# A Minibinder at the Tryptophan Loop of Thioredoxin

A tryptophan sits on a loop just ahead of the paired cysteines of thioredoxin from Fibrobacterota, the target here. Around it lie an arginine, a proline and neighboring loops that offer both hydrophobic side chains and exposed backbone. An 81-residue minibinder meets this site with two helices.

Target sequence: MAALNLTAESFDKVISSGQLVLVDFWATWCRPCMMMGPVIEDLSNEFDGRAIIAKINVDDEGVSDICARFGITNIPNMKLFKNGVEVGNVVGAVPKNTLKNAIENNL

Starting binder sequence: NNVGKGDTPAQLRLKIRKSKRKLKKLTRIMKNTVKYIERLYKAGVIDREMYEFLADKTKADFLAIASNPIKEKIRQLKALL

All structures and all shifts in binding described here are computed predictions, with no measurement to confirm them. Each variant is built from the best design so far, called the incumbent, and compared with it. Mutations are always in the binder, and target residues are identified as such.

## The helices around target Trp29 and Arg31

What do Asp61Trp and Phe62Ile do together? Both original residues lie on helix 2 against target Trp29, and Asp61 also forms a salt bridge with target Arg31. Predicted affinity decreases sharply, so the starting design remains the incumbent. The variant cannot be placed reliably on the target. Losing the acid while reshaping the surface around the tryptophan may be responsible, but this pair cannot apportion the blame.

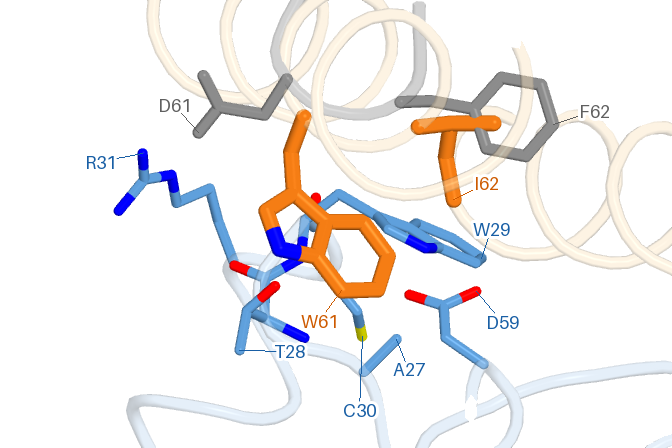
Asp61Trp and Phe62Ile are laid onto the earlier design's pose near target Trp29 and Arg31, with old side chains in gray, new ones in orange and target residues in blue. In every panel, a dashed line is a polar contact in that particular model; the text goes by what most predictions agree on, which may be fewer bonds.

How does Phe53Tyr fare? Phe53, on helix 2, makes no consistent contact with the target. The mutation is expected to enhance affinity, and this variant becomes the incumbent. Tyr53 only grazes target Arg31. Its hydroxyl may suit that polar neighborhood, although so light a contact does not fully explain the gain.

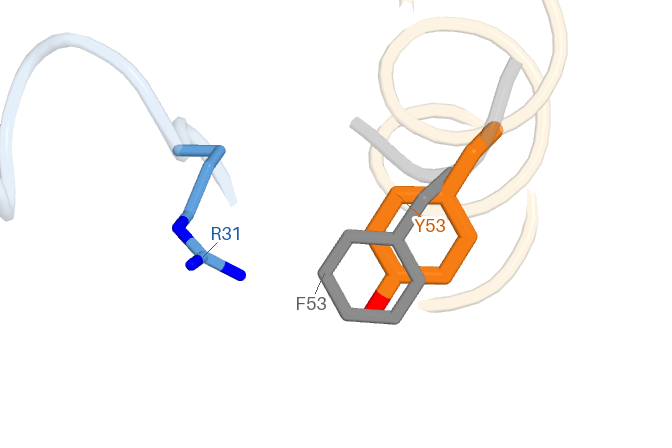
Phe53Tyr is shown beside target Arg31.

What follows from Thr33Phe? Thr33, on helix 1, rests against target Cys30. Predicted affinity decreases greatly, and threonine stays. No dependable bound arrangement emerges, which suggests that a phenyl ring needs more room than exists between the helix and the target's cysteine loop.

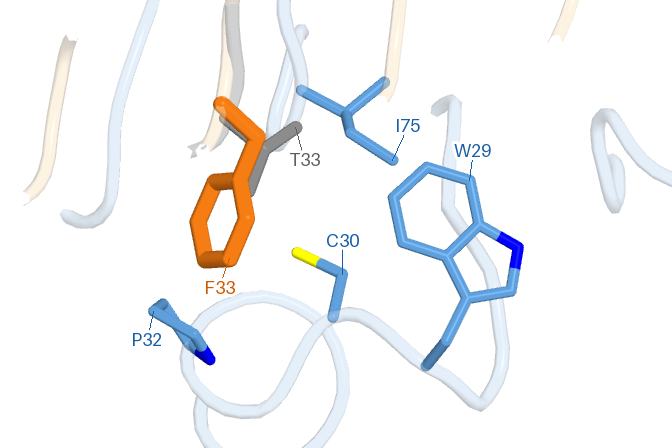
Thr33Phe appears among target Trp29, Cys30, Pro32 and Ile75.

What is the effect of Met30Ala? The binder's Met30 reaches from helix 1 to target Trp29. Predicted affinity is essentially unchanged, and the incumbent keeps methionine. Alanine still contacts the tryptophan, so the part of the residue nearest the backbone probably supplies what is useful here.

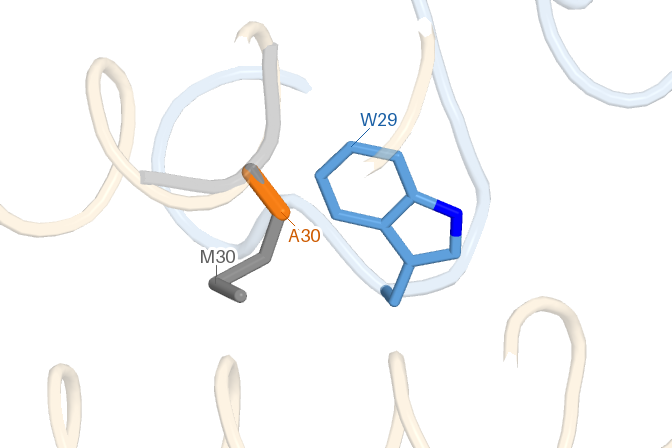
Met30Ala is shown next to target Trp29.

How does the design respond to Asp61Ser? In the incumbent, Asp61 lies against target Trp29. The mutation is expected to reduce affinity severely and is dropped. The modelled complex is too uncertain to read contacts from. Serine is shorter and neutral, so it may give up both contact with the ring and attraction to target Arg31, the salt-bridge partner in the starting design.

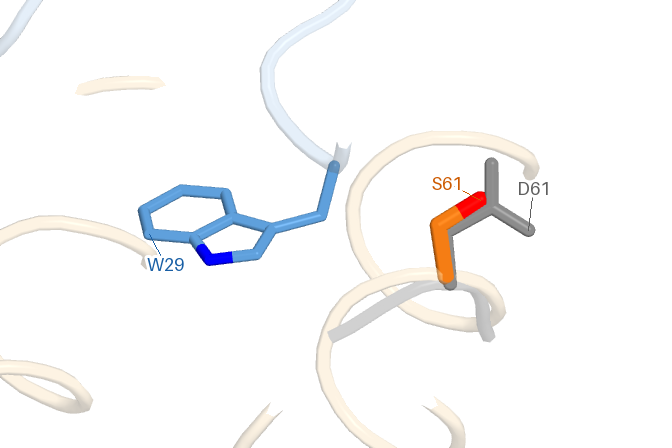
Asp61Ser is shown with target Trp29.

What about Phe62Met, one position along? Phe62 also leans on target Trp29. Predicted affinity decreases steeply, and phenylalanine is retained. The variant has no well-defined placement on the target. Methionine is hydrophobic but flexible, so the likely lesson is that the tryptophan favors a flat, rigid neighbor at this position.

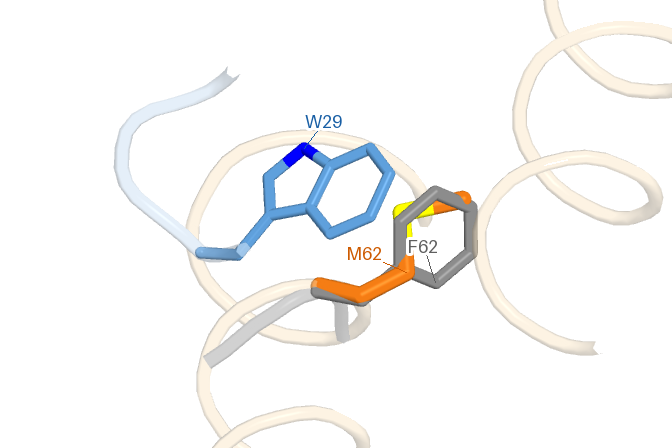
Phe62Met appears alongside target Trp29.

What does Asp61Trp do alone? It replaces the aspartate that touches target Trp29, this time leaving Phe62 in place. Predicted affinity again decreases by a wide margin, and the incumbent stands. No trustworthy binding geometry is found. Since a smaller and a larger neutral residue both fare badly, aspartate's charge, its size or both appear to matter.

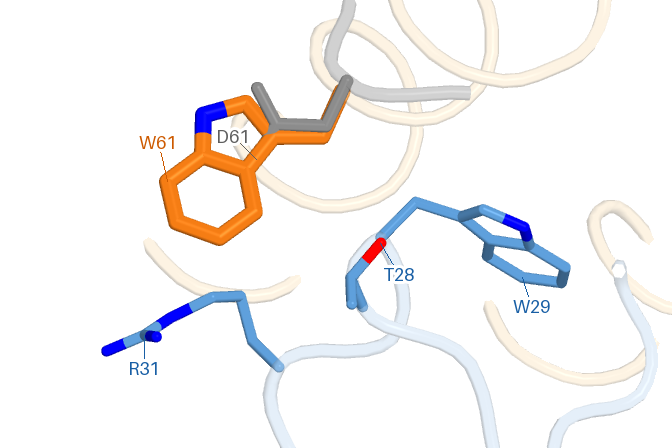
Asp61Trp is shown near target Thr28, Trp29 and Arg31.

## The flanks at target Val58 and Arg31

Does Leu26Val make a difference? Leu26 extends from helix 1 to meet target Val58. The mutation is expected to reduce affinity, so leucine remains. Valine makes only glancing contact with target Trp29, Val58 and Asp59. Its shorter side chain probably fails to fill the gap, and branching close to the backbone also makes it less suited to a helix.

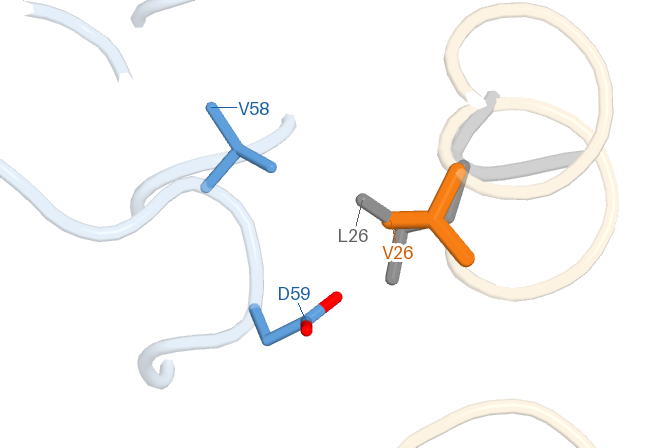
Leu26Val is shown opposite target Val58 and Asp59.

What happens with Lys57Gly? Lys57, on helix 2, has no persistent target contact in the incumbent, although it lies close to target Arg31 in the starting design. Predicted affinity increases greatly, and the variant takes over as incumbent, carrying Tyr53 with it.

Gly57 itself just brushes target Trp29 and Arg31, but the interface adjusts around it. The backbone of Tyr53 gains a hydrogen bond to target Arg31, and Thr33 trades its contact with target Cys30 for a hydrogen bond to the backbone of target Ile75. The binder's Ile29 leaves target Trp29 and Thr73 and meets target Asn74. A plausible reading is that removing a long, positive side chain near the arginine relieves repulsion or crowding and lets both helices settle.

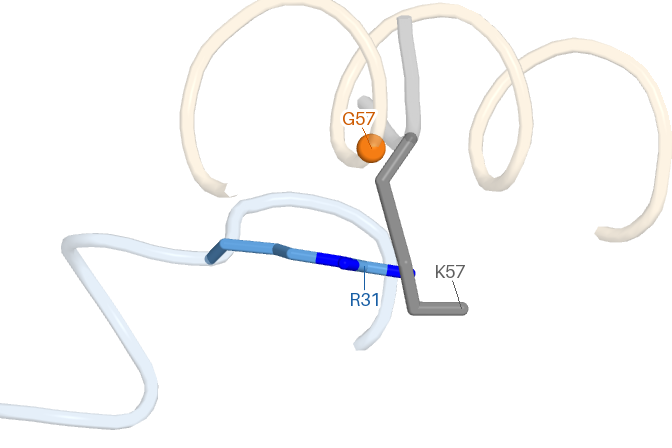
Lys57Gly appears beside target Arg31.

## The target loops around Ile75 and Asp59

What comes of Ile29Lys? The binder's Ile29, on helix 1, nestles against target Cys67, Asn74 and Ile75. The mutation is expected to reduce affinity strongly and is not kept. Lysine contacts target Val58, Cys67, Ile72 and Thr73, while the binder's Lys25 loses both its contact with target Ser64 and its salt bridge to target Asp65. Placing a charge among largely nonpolar groups probably costs more than the new contacts return.

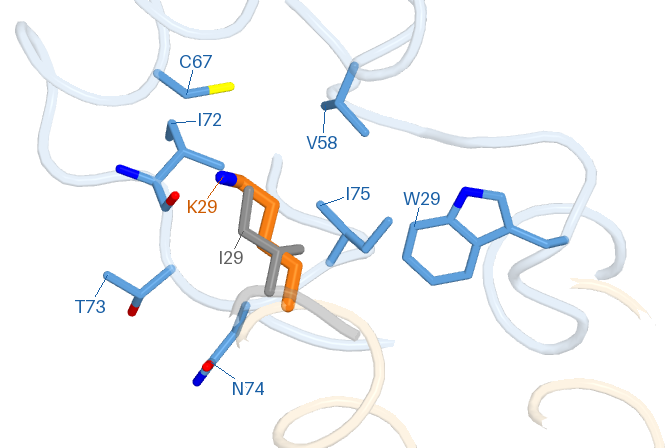
Ile29Lys is shown among target Val58, Cys67, Ile72, Thr73, Asn74 and Ile75.

How do Thr33Leu and Ala66His perform as a pair? Thr33 hydrogen-bonds to the backbone of target Ile75, while Ala66, on helix 2, sits at the fringe of target Trp29 and Asp59. Predicted affinity decreases sharply, and neither mutation is carried forward.

Leu33 contacts target Cys30 and Pro32 but has no hydroxyl to bond with. His66 touches and hydrogen-bonds to target Trp29 and Asp59, and the binder's Ile29 and Thr58 also gain interactions with that tryptophan. However, Lys22 loses its bond to target Asp59, and Lys25 separates from target Ser64 and Asp65. New contacts alone are thus a poor guide. The Thr33Phe result makes bulk at position 33 a suspect, but His66 may contribute too.

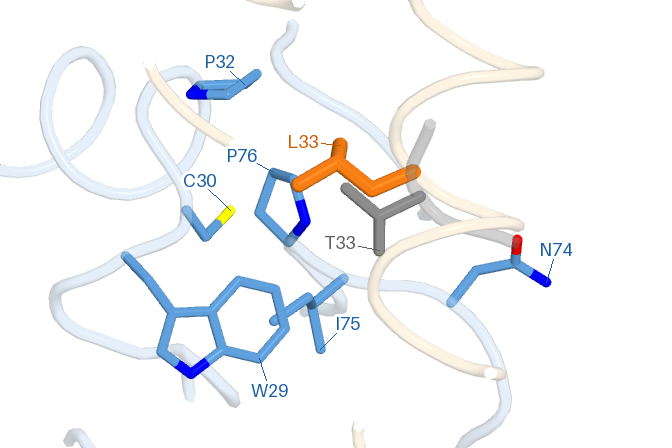
Thr33Leu is shown with target Cys30, Pro32, Asn74 and Ile75.

Where does Ile29Pro lead? The isoleucine being replaced touches target Cys67, Asn74 and Ile75. A large decrease in predicted affinity leaves the incumbent in place. Proline only skims target Trp29, Thr73 and Asn74, although Leu26 picks up contact with target Asp59. Proline probably underfills the space, and its lack of a backbone amide hydrogen may also disturb helix 1.

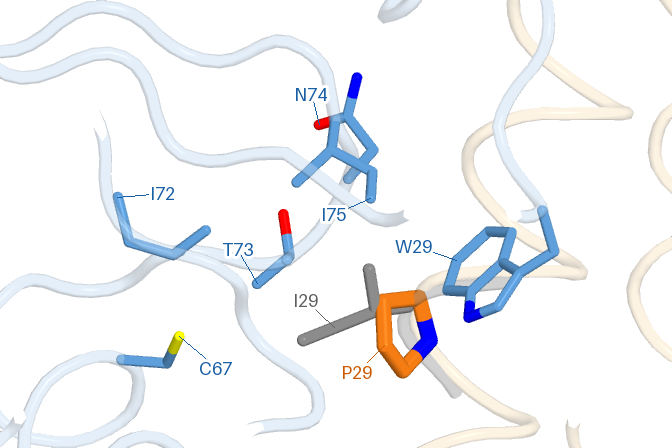
Ile29Pro appears near target Trp29, Cys67, Thr73, Asn74 and Ile75.

What does Lys22Leu change? Lys22, on helix 1, lies against target Asp59 and hydrogen-bonds to its backbone. Affinity is expected to stay about the same, and lysine is kept. Leucine makes faint contact with target Val58, Asp59 and Ser64. Elsewhere, Lys25 parts from target Ser64, Ile29 from target Cys67, and Tyr36 from the backbone of target Ala93. The lysine's hydrogen bond seems to add little, perhaps because water competes for it.

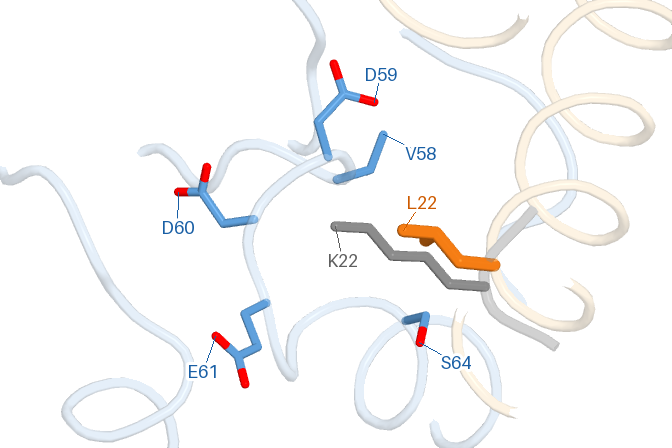
Lys22Leu is shown by target Val58, Asp59 and Ser64.

## The target helices at Ser64 and Met35

What results from combining Lys25Phe with Leu40Gln? On helix 1, Lys25 touches target Ser64 and forms a salt bridge with target Asp65, whereas Leu40 has no regular partner on the target. Together the mutations are expected to enhance affinity, and both enter the incumbent.

Phe25 lies against target Ser64 and Cys67, and Gln40 lightly touches target Ala93. Ile29 exchanges target Cys67 for target Trp29 and Thr73, and Leu54 reaches target Met35. Meanwhile, Asn32 loses some contact with target Thr73, and Tyr36 loses its hydrogen bond to target Ala93. The ring may cover enough surface to outweigh the lost salt bridge, and glutamine may suit an exposed edge, but neither mutation is tested alone.

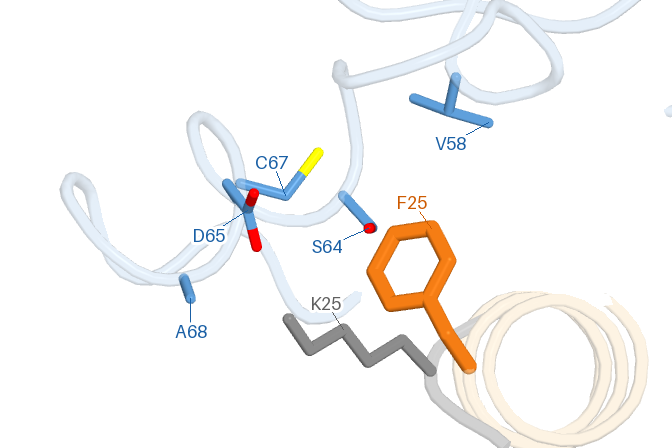
Lys25Phe is shown facing target Ser64, Asp65 and Cys67.

How does Leu54Arg compare? Leu54, on helix 2, contacts target Arg31, Pro32 and Met35. Predicted affinity holds roughly level, and leucine stays. Arg54 still meets target Pro32 and Met35, while Met50 gains contact with target Met35 and Tyr36 loses contact with target Gly92. Arginine's hydrocarbon stem may stand in for leucine, with its charge directed away from the target's own arginine.

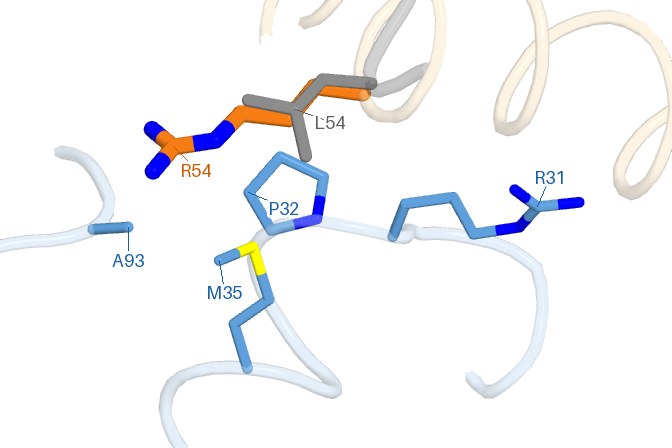
Leu54Arg appears with target Arg31, Pro32 and Met35.

What is the consequence of Tyr53Ser? Tyr53 rests on target Arg31 and hydrogen-bonds to it through the binder's backbone. Little change in affinity is predicted, and tyrosine is retained. Serine scarcely reaches the arginine, so the ring seems dispensable now that Gly57 is present. Serine and tyrosine share a hydroxyl that the original phenylalanine lacks, which could indicate a preference for polarity, though the comparisons involve different incumbents.

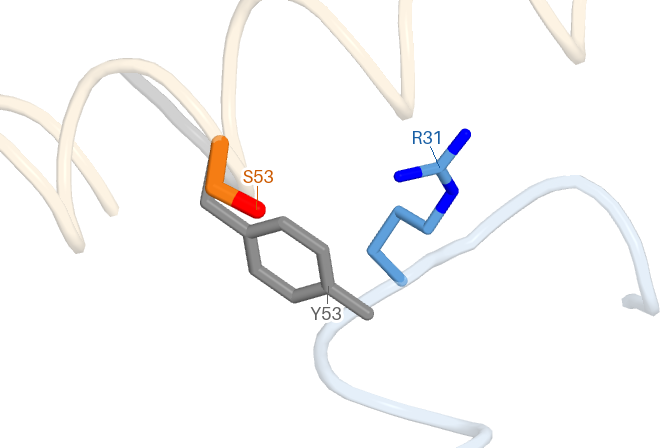
Tyr53Ser is shown next to target Arg31.

## Helix 1 along target Asp59 and Thr73

What do Lys22Gly and Arg28Ala do in combination? Lys22 contacts target Asp59 and bonds to its backbone, while Arg28 has only marginal contact with target Thr73. Predicted affinity is much the same, and neither mutation is adopted. Gly22 has no lasting target contact, and Ala28 remains at the edge of target Thr73. Together with Lys22Leu, this suggests that these positive side chains contribute little.

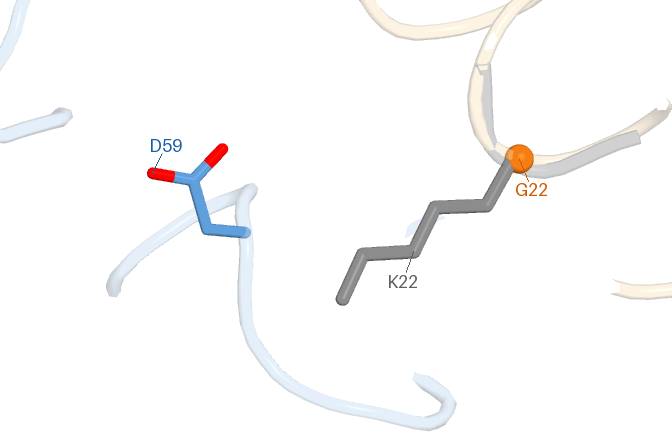
Lys22Gly is shown near target Asp59.

How does Ile29Leu behave? The incumbent's Ile29 sits against target Trp29, Thr73 and Ile75. The mutation is expected to leave affinity about where it is, so isoleucine remains. Leucine keeps those partners and adds target Val58, Ile72 and Asn74, with no evident benefit. Set beside lysine and proline, it suggests that this position needs a sizable, helix-compatible hydrophobic residue, with some freedom in branching.

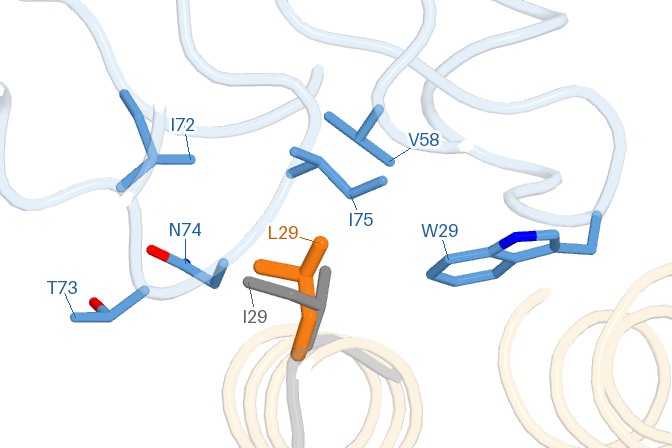
Ile29Leu appears among target Trp29, Val58, Ile72, Thr73, Asn74 and Ile75.

## The whole interface

The best design of the series carries Lys25Phe, Leu40Gln, Phe53Tyr and Lys57Gly. Its predicted affinity is far higher than that of the starting design, and its interface is modelled with confidence.

Final binder sequence: NNVGKGDTPAQLRLKIRKSKRKLKFLTRIMKNTVKYIERQYKAGVIDREMYEYLADGTKADFLAIASNPIKEKIRQLKALL

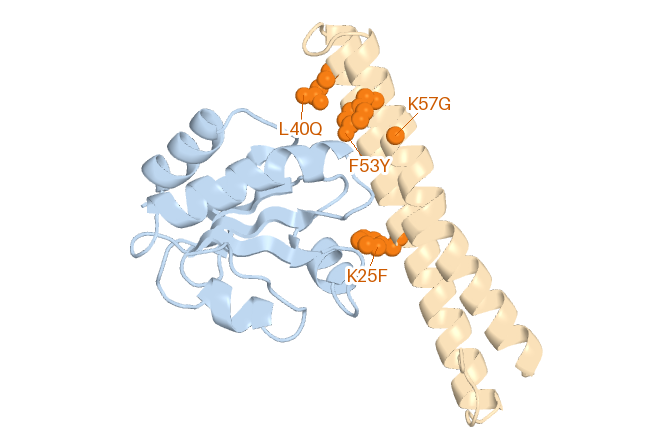
The final complex has the target in pale blue and the binder in pale orange, with side chains that differ from the start as orange spheres.

The predictions favor a binder that surrounds target Trp29 and accommodates the charge of target Arg31. On helix 2, that means aspartate at 61, which touches the tryptophan and forms a salt bridge with the arginine, and phenylalanine at 62. At 57, glycine is much preferred to lysine.

On helix 1, the predictions favor leucine over valine at 26, isoleucine or leucine at 29, and a small threonine at 33 that can bond to the backbone of target Ile75. Phe25 and Gln40 are supported as a pair. The binder's Asn32, Tyr36 and Thr58 also hydrogen-bond to target backbone, and its Ile37 and Ile65 cover target Pro32 and Trp29 respectively, but their importance is untested.

Binder positions 22, 28, 30 and 54 tolerate the substitutions tried, and 53 accepts serine in place of tyrosine. The changes to avoid, according to the predictions, are lysine or proline at 29, bulk at 33, a shorter side chain at 26, a long positive one at 57, and loss of either the acid at 61 or the aromatic ring at 62.